The target is an Inhibitor I9 domain-containing protein from Tulasnella calospora MUT 4182, possibly just one domain of it.

Target sequence: MSTTGTPTAPRGDGSANYIVVFKTNATQDEISSFIRGVKDQGATVNHTYTNAFKGFSAMMKPAHMRSLREHNIIEYIEPDQIVTISPANPTPQAAEPQK

Starting nanobody (VHH), numbered sequentially along the chain: EVQLQASGGGLVQAGGSLRLSCAASGRTSSIAVFAWFRQAPGKEREFVTAIDRNGDGPSYTDSVKGRFTISRDNAKNTVYLEMNSLKPEDTAVYYCATSQLLGYYARFIPSRYGYWGQGTQVTVSS

Backbone model:
């Protein structure tokens, strides 16, 4: 019997997507070295951000993510949950003019 | 699929005000985040503000805090951007965008938004 709302298992080897945010005072040299190390430890870095915040998106195992959270140039790490809806059936948008 | 219609732009003197609207239609029940981005000529599209479906704690880029206010009208599936004390550097095409639920920092990233309006021009003369 399946239960509605059962959490989805992690992908493949247990890796998940994260956005990793650097402190505003992190230098570009520190950032480049940090990202190189993350890749060397098996993460897949998807994109690096420099405008609204300094950070990167990556796929890594949760234990790896937790070890990064303790680093002194890291401000914050959040799950990067990109939800894609694949339409199976159209759902009409009802416009109800009343009043 | 979601369609967005942005409107309310125009020419205004520095210090003036404008109100932008972004009306959503289609599968609006999947919308969890509305955002405004802007793009000045020759520059990259930049984050302005975002609000989630609950309206809690909207975020703003620093250059607009205290001058711009985002709000939403869930009955009309519409978000608004009230722009006060406009400056010439606010001149840009303003785009609205929507997404399903996003974490706080994902809201700043244009590629996390699946649906975009065509934009509305705001020009602030000195």
């Amino acid at each position: 019997m399946s239960t509605t709302g059962t959490p989805t298992a992690p992908r493949g080897d247990g890796s998940a997507n994260y956005i990793v945010v650097f402190k505003t005072n992190a230098t570009q040299d520190e950032i480049s070295s940090f990202i190189r190390g993350v890749k060397d430890q098996g993460a897949t870095v998807n994109h690096t951000y420099t405008n609204a915040f300094k950070g990167f998106s990556a796929m890594m195992k949760p234990a790896h993510m937790r070890s990064l959270r303790e680093h002194n140039i890291i401000e914050y790490i959040e799950p990067d949950q990109i939800v894609t809806i694949s339409p199976a059936n159209p759902t009409p948008q009802a416009a109800e003019p009343q009043k | 699929e979601v369609q967005l219609q942005a409107s309310g732009g125009g020419l205004v003197q520095a210090g003036g005000s404008l109100r932008l609207s972004c009306a959503a239609s289609g599968r609006t029940s999947s919308i969890a985040v509305f955002a405004w981005f802007r793009q000045a000529p020759g520059k990259e599209r930049e984050f302005v503000t975002a609000i989630d479906r609950n309206g809690d704690g909207p975020s703003y880029t620093d250059s607009v805090k205290g001058r711009f206010t985002i709000s939403r009208d869930n009955a009309k599936n519409t978000v608004y951007l009230e722009m006060n004390s406009l400056k010439p550097e606010d001149t840009a095409v303003y785009y609205c965008a929507t997404s399903q639920l996003l974490g706080y920092y994902a809201r700043f990233i244009p590629s996390r938004y699946g649906y975009w309006g065509q934009g509305t021009q705001v020009t602030v003369s000195s």

All structures and outcomes here are computed predictions about the binding interface, not measurements.

Predicted binding affinity following the CDR3 mutation Phe108 to Leu turns out higher. Both side chains pack against the target's Ala52 and Phe53, but the pose shifts with leucine. The contacts alone don't explain the gain, though a smaller, more flexible hydrophobic group may settle more easily on this patch. The variant becomes the current lead.

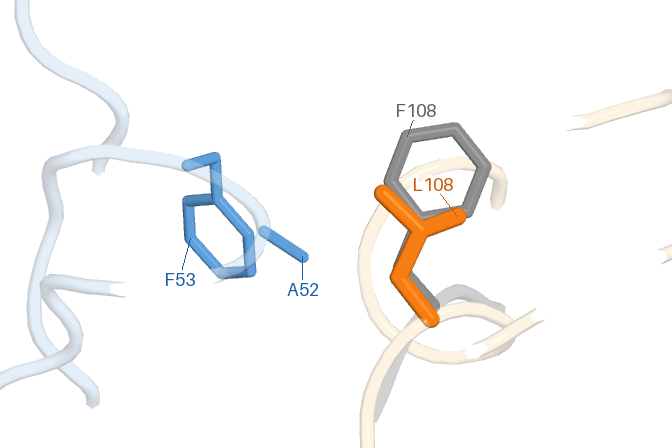
Phe108 to Leu beside the target's Ala52 and Phe53, with the old side chain in gray, the new one in orange and target residues in blue. Only one of the repeated predictions is pictured each time, with dashes for its possible hydrogen bonds; the text goes by what most predictions agree on, which may be fewer bonds.

Where Leu108 is changed to Val, the binder's predicted affinity falls sharply. Leucine rests on the target's Ala52 and Phe53, whereas the valine variant cannot be placed reliably on the target. Valine is shorter than either leucine or phenylalanine and may not reach the patch. Leu108 stays.

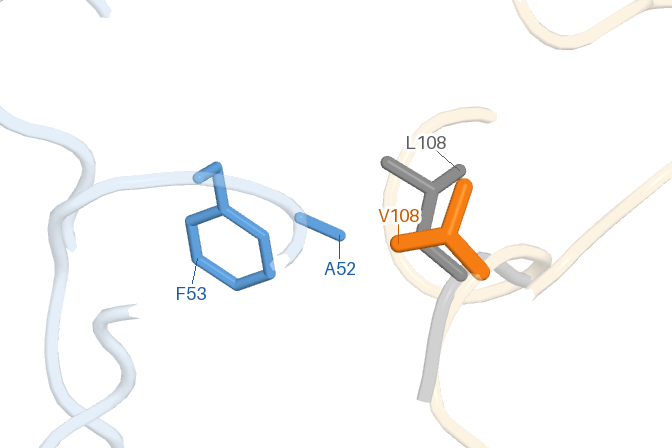
Leu108 to Val, overlaid on the earlier pose, with the target's Ala52 and Phe53.

The Leu108 to His variant is dropped, as it is predicted to bind far worse. Again no dependable pose emerges. Histidine has the length that valine lacks, but its polar ring is probably a poor partner for the target's Ala52 and Phe53. The position seems to need both reach and hydrophobicity.

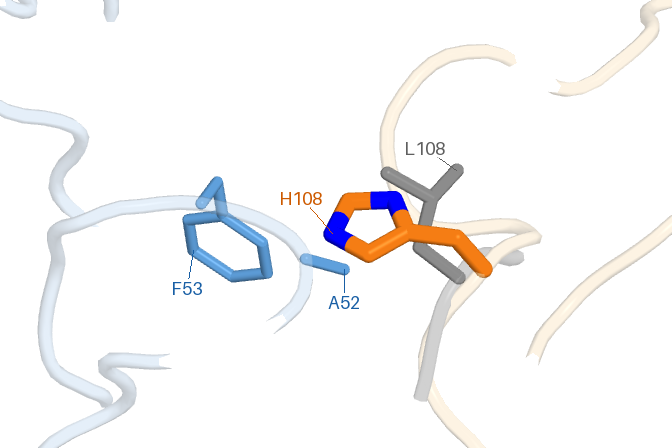
Leu108 to His, overlaid on the earlier pose, near the target's Ala52 and Phe53.

Modelled affinity following Tyr105 to Asp, also in CDR3, turns out much lower. The tyrosine lies against the target's Val21, Phe53, Tyr76 and Glu78, and its backbone hydrogen-bonds to Glu78. With aspartate, the binding mode becomes uncertain. The likely cost is losing a broad ring from a mostly hydrophobic site while bringing a negative charge near Glu78. Tyr105 is retained.

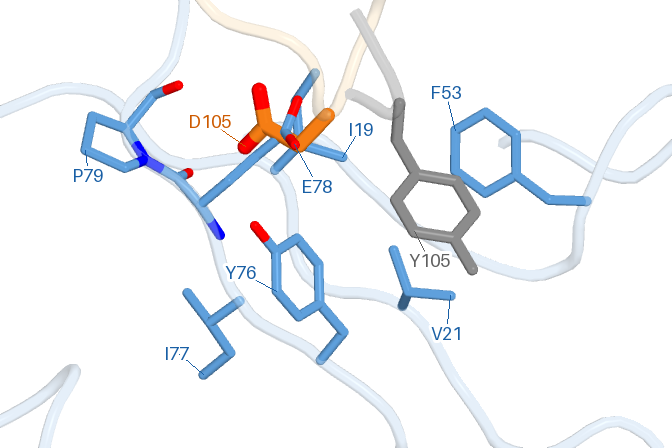
Tyr105 to Asp, overlaid on the earlier pose, among target residues including Val21, Phe53, Tyr76 and Glu78.

Where Leu101 in CDR3 is replaced by Tyr, predicted affinity climbs. Leucine only grazes the target's Val83, while tyrosine, in a shifted pose, packs against Pro7, Asp80, Gln81 and Ile82. Its binder neighbors engage too: Gln100 packs on the target's Ile82 and makes a backbone-to-backbone hydrogen bond with Val83, and Leu102 rests on Val83. The larger ring plausibly anchors this part of the loop. This variant is now the current lead.

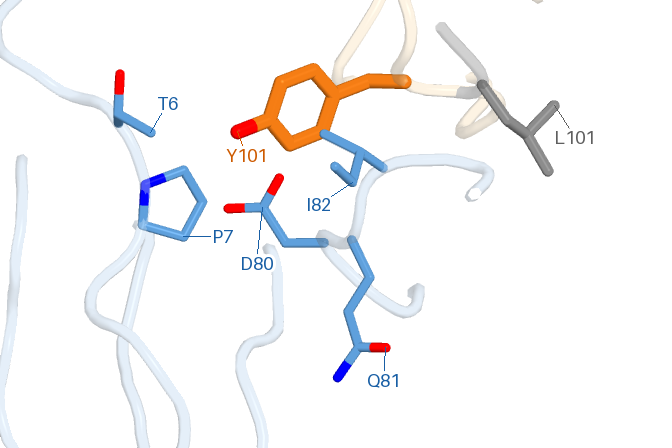
Leu101 to Tyr, with the old binder overlaid on the new pose, beside the target's Pro7, Asp80, Gln81 and Ile82.

The Leu102 to Phe variant brings no real gain or loss in predicted binding. Leucine at this CDR3 position packs on the target's Val83. Phenylalanine instead meets Gln81, Ile82, Pro92 and Gln93, and its backbone hydrogen-bonds to that of Gln81. A wider spread of contacts need not mean a better interface, and the lead keeps Leu102.

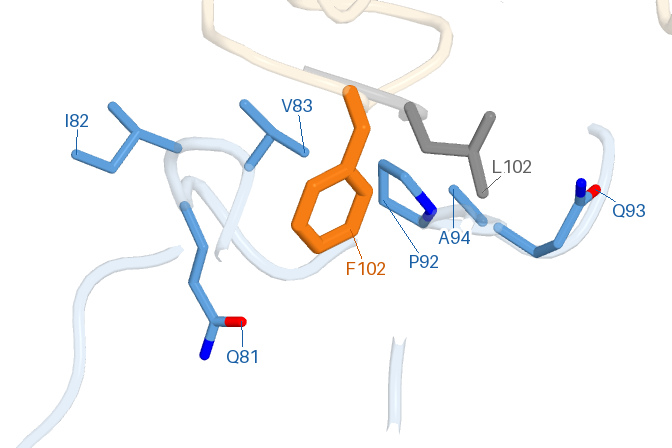
Leu102 to Phe with the target's Gln81, Ile82, Val83, Pro92 and Gln93.

Computed affinity following Ser29 to Pro, in CDR1, is essentially unchanged. Serine only brushes the target's Ile85, and proline makes no consistent contact, so there appears to be little to lose here. The mutation is not carried forward.

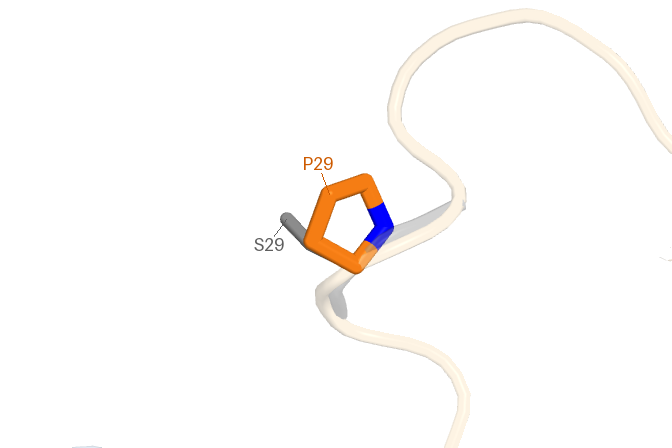
Ser29 to Pro, with the old binder overlaid on the new pose and no target residue near enough to draw.

Where Arg112 in CDR3 becomes Gly, predicted affinity drops steeply. The arginine forms a salt bridge with the target's Asp80, hydrogen-bonds to Tyr49 and the backbone of Gly5, and packs on Pro7. The glycine variant has no trustworthy pose. Removing the side chain forfeits those interactions and may also loosen the loop, so the loss cannot be pinned on charge alone. Arg112 stays.

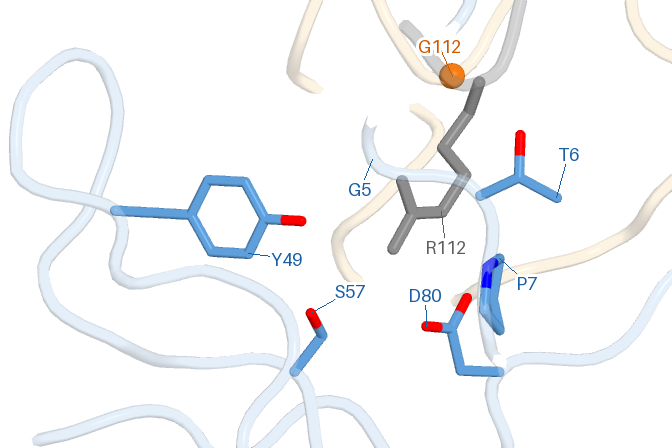
Arg112 to Gly, overlaid on the earlier pose, with the target's Gly5, Pro7, Tyr49 and Asp80.

The Tyr105 to Phe variant is predicted to bind about as well as the current lead. Phenylalanine keeps the packing on the target's Val21, Phe53, Tyr76 and Glu78, along with the backbone hydrogen bond to Glu78. This suggests that the ring does the work and the hydroxyl is dispensable. The lead keeps its tyrosine.

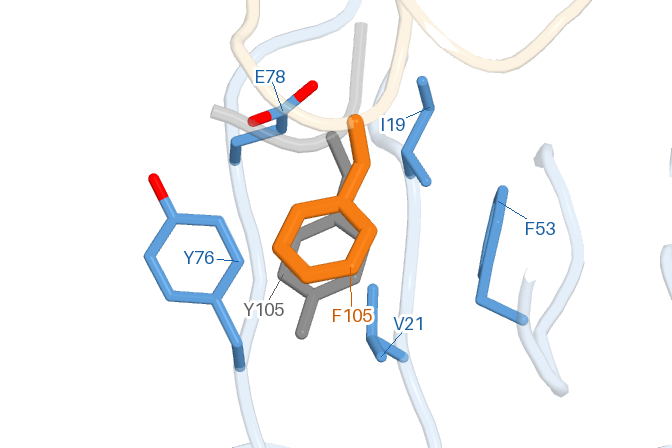
Tyr105 to Phe among the target's Ile19, Val21, Phe53, Tyr76 and Glu78.

Predicted affinity following Tyr101 to Asn turns out lower. In place of tyrosine's packing on the target's Pro7, Asp80, Gln81 and Ile82, asparagine just skims Gln81. The pose shifts, and the binder's Gln100 and Leu102 lose the contacts that arrived with the tyrosine. That supports the idea that a large ring holds this stretch in place, and Tyr101 remains.

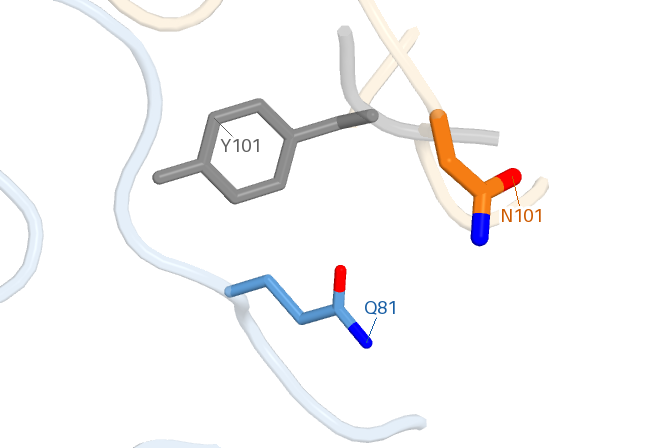
Tyr101 to Asn, with the old binder overlaid on the new pose, beside the target's Gln81.

Where Ser111 in CDR3 is changed to Phe, modelled affinity rises. Serine makes only glancing contact with the target's Thr4 and Gly5, whereas phenylalanine packs on Thr3. Elsewhere, the binder's Leu102 gains packing on Gln81 and Ile82 and a backbone-to-backbone hydrogen bond with Gln81, while Tyr101 gives up Asp80 and Gln81. The benefit could come from the new ring contact, the rearrangement or both. The variant takes over as the current lead.

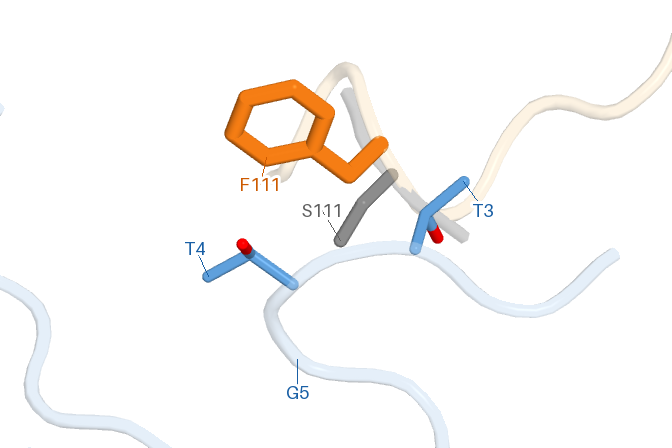
Ser111 to Phe beside the target's Thr3, Thr4 and Gly5.

The Ile109 to Leu variant is set aside, with weaker predicted binding. Both residues at this CDR3 position pack on the target's Tyr49 and Phe53, but the binder's neighboring Leu108 loses its contact with Ala52. Since the two side chains are isomers, shape is the likely issue: isoleucine's branch next to the backbone may position the loop better.

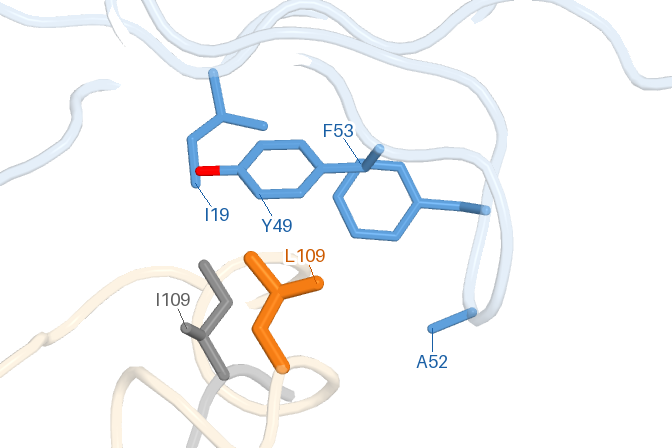
Ile109 to Leu with the target's Ile19, Tyr49, Ala52 and Phe53.

Expected affinity following Tyr101 to Glu turns out far lower. In the current lead, tyrosine packs on the target's Pro7 and Ile82, while glutamate finds no lasting contact. The pose moves, the binder's Ala32 leaves Val83, and Gln100 loses both its packing on Ile82 and its hydrogen bond with Val83. Like asparagine, glutamate lacks a broad packing surface, and its charge may also be unwelcome near the target's Asp80. Tyr101 is kept.

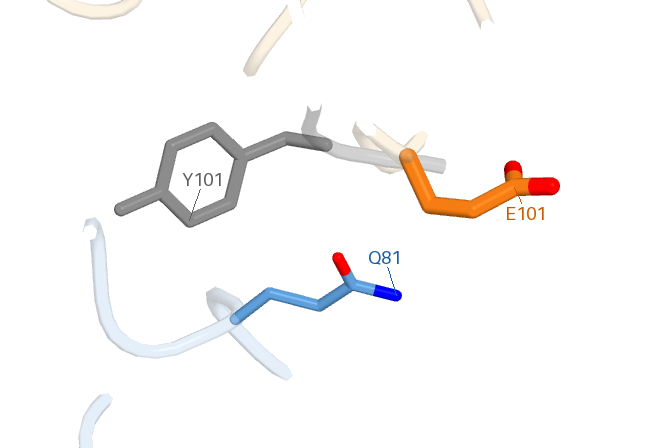
Tyr101 to Glu, with the old binder overlaid on the new pose, near the target's Gln81.

Where Ile109 becomes Trp, predicted affinity plunges. Isoleucine fits against the target's Tyr49 and Phe53, but the tryptophan variant yields no convincing pose. The indole is probably too bulky for a site that already discriminates between isoleucine and leucine. Ile109 stays.

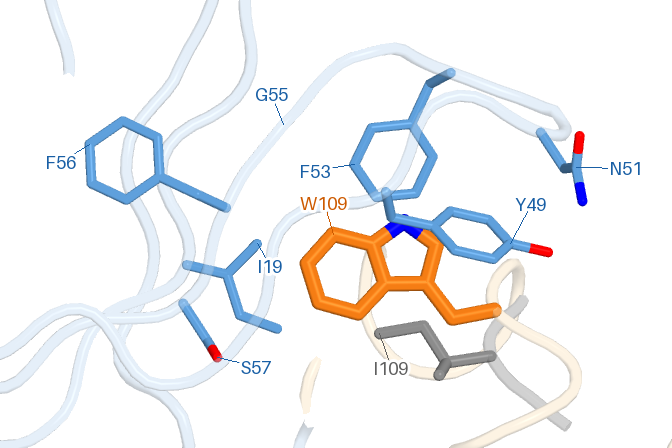
Ile109 to Trp among target residues including Ile19, Tyr49, Asn51 and Phe53.

The Ser30 to Phe variant, in CDR1, leaves predicted binding about where it was. Serine lightly touches the target's Val83 and Ile85, and phenylalanine packs on Ile85. This added contact may be too peripheral to matter, and the mutation is not adopted.

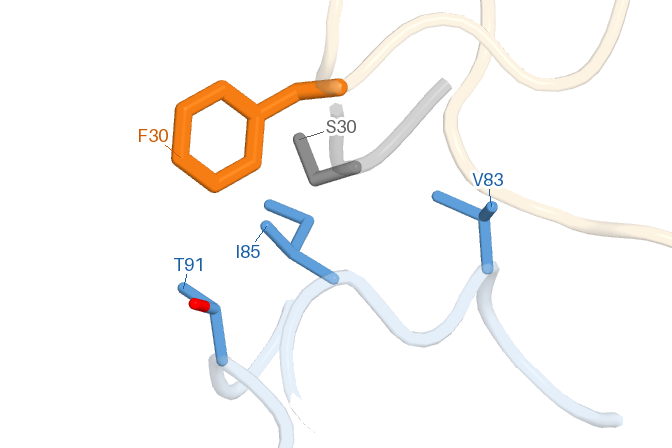
Ser30 to Phe near the target's Val83, Ile85 and Thr91.

Computed affinity following Leu102 to Ile is about the same. Isoleucine keeps the backbone hydrogen bond with the target's Gln81 and the packing on Gln81 and Val83, but loses Ile82. The binder's framework residue Glu44 picks up a hydrogen bond to the target's Asn51. Taken with the phenylalanine variant, this suggests that position 102 accepts varied hydrophobic shapes. Leu102 remains.

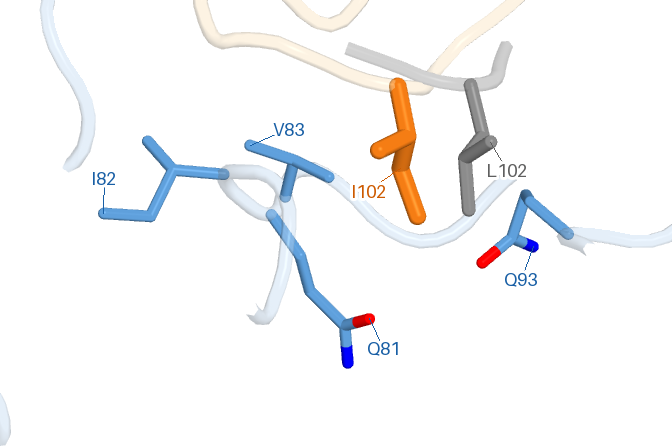
Leu102 to Ile with the target's Gln81, Ile82, Val83 and Gln93.

Where Tyr105 is replaced by Glu, predicted affinity falls a long way. No reliable pose is found once the ring on the target's Val21, Phe53, Tyr76 and Glu78 is gone. Glutamate's extra length over aspartate does not help, consistent with a site that favors an aromatic surface over an acid. The current lead is unchanged.

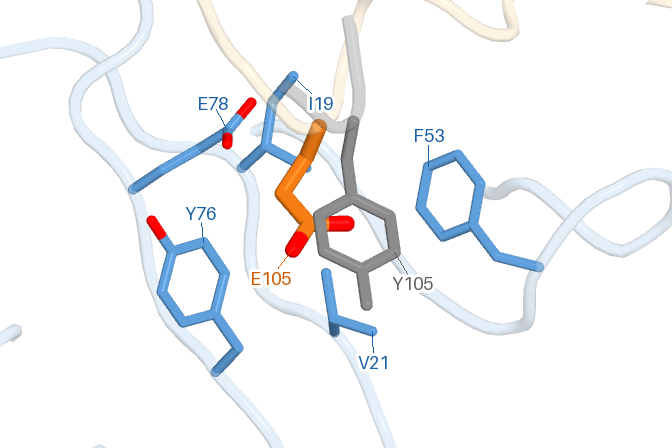
Tyr105 to Glu, overlaid on the earlier pose, among the target's Ile19, Val21, Phe53, Tyr76 and Glu78.

The best design overall carries Phe108 to Leu, Leu101 to Tyr and Ser111 to Phe. It is predicted to bind far better than the starting nanobody, with a confidently modelled interface.

Final sequence: EVQLQASGGGLVQAGGSLRLSCAASGRTSSIAVFAWFRQAPGKEREFVTAIDRNGDGPSYTDSVKGRFTISRDNAKNTVYLEMNSLKPEDTAVYYCATSQYLGYYARLIPFRYGYWGQGTQVTVSS

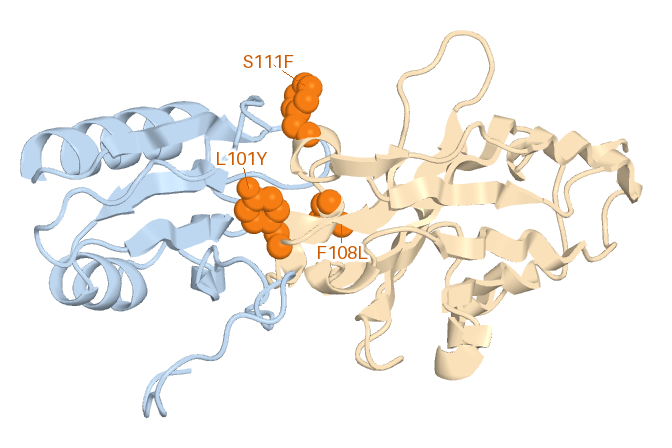
The whole final complex, with the target in pale blue, the binder in pale orange and the side chains that differ from the start as orange spheres.

The predictions favor a binder whose CDR3 covers the hydrophobic surface around the target's Phe53. That calls for an aromatic ring at binder position 105, either Tyr or Phe, with Leu at 108 against Ala52 and Phe53, and Ile at 109 against Tyr49 and Phe53. The backbone of binder residues 104 to 106 hydrogen-bonds to the target's Glu78, and Arg112 ties together its Asp80, Tyr49 and Gly5.

They also favor large rings at binder positions 101 and 111, with Tyr101 on the target's Pro7 and Ile82 and Phe111 on Thr3. Alongside these, the binder's Gln100 and Leu102 make backbone hydrogen bonds with the target's Val83 and Gln81. Position 102 tolerates Leu, Ile or Phe, and the mutations tried at 29 and 30 make little difference. The changes predicted to weaken binding, and best avoided, are acids at 105, Asn or Glu at 101, short or polar side chains at 108, Leu or Trp at 109, and removal of the side chain at 112.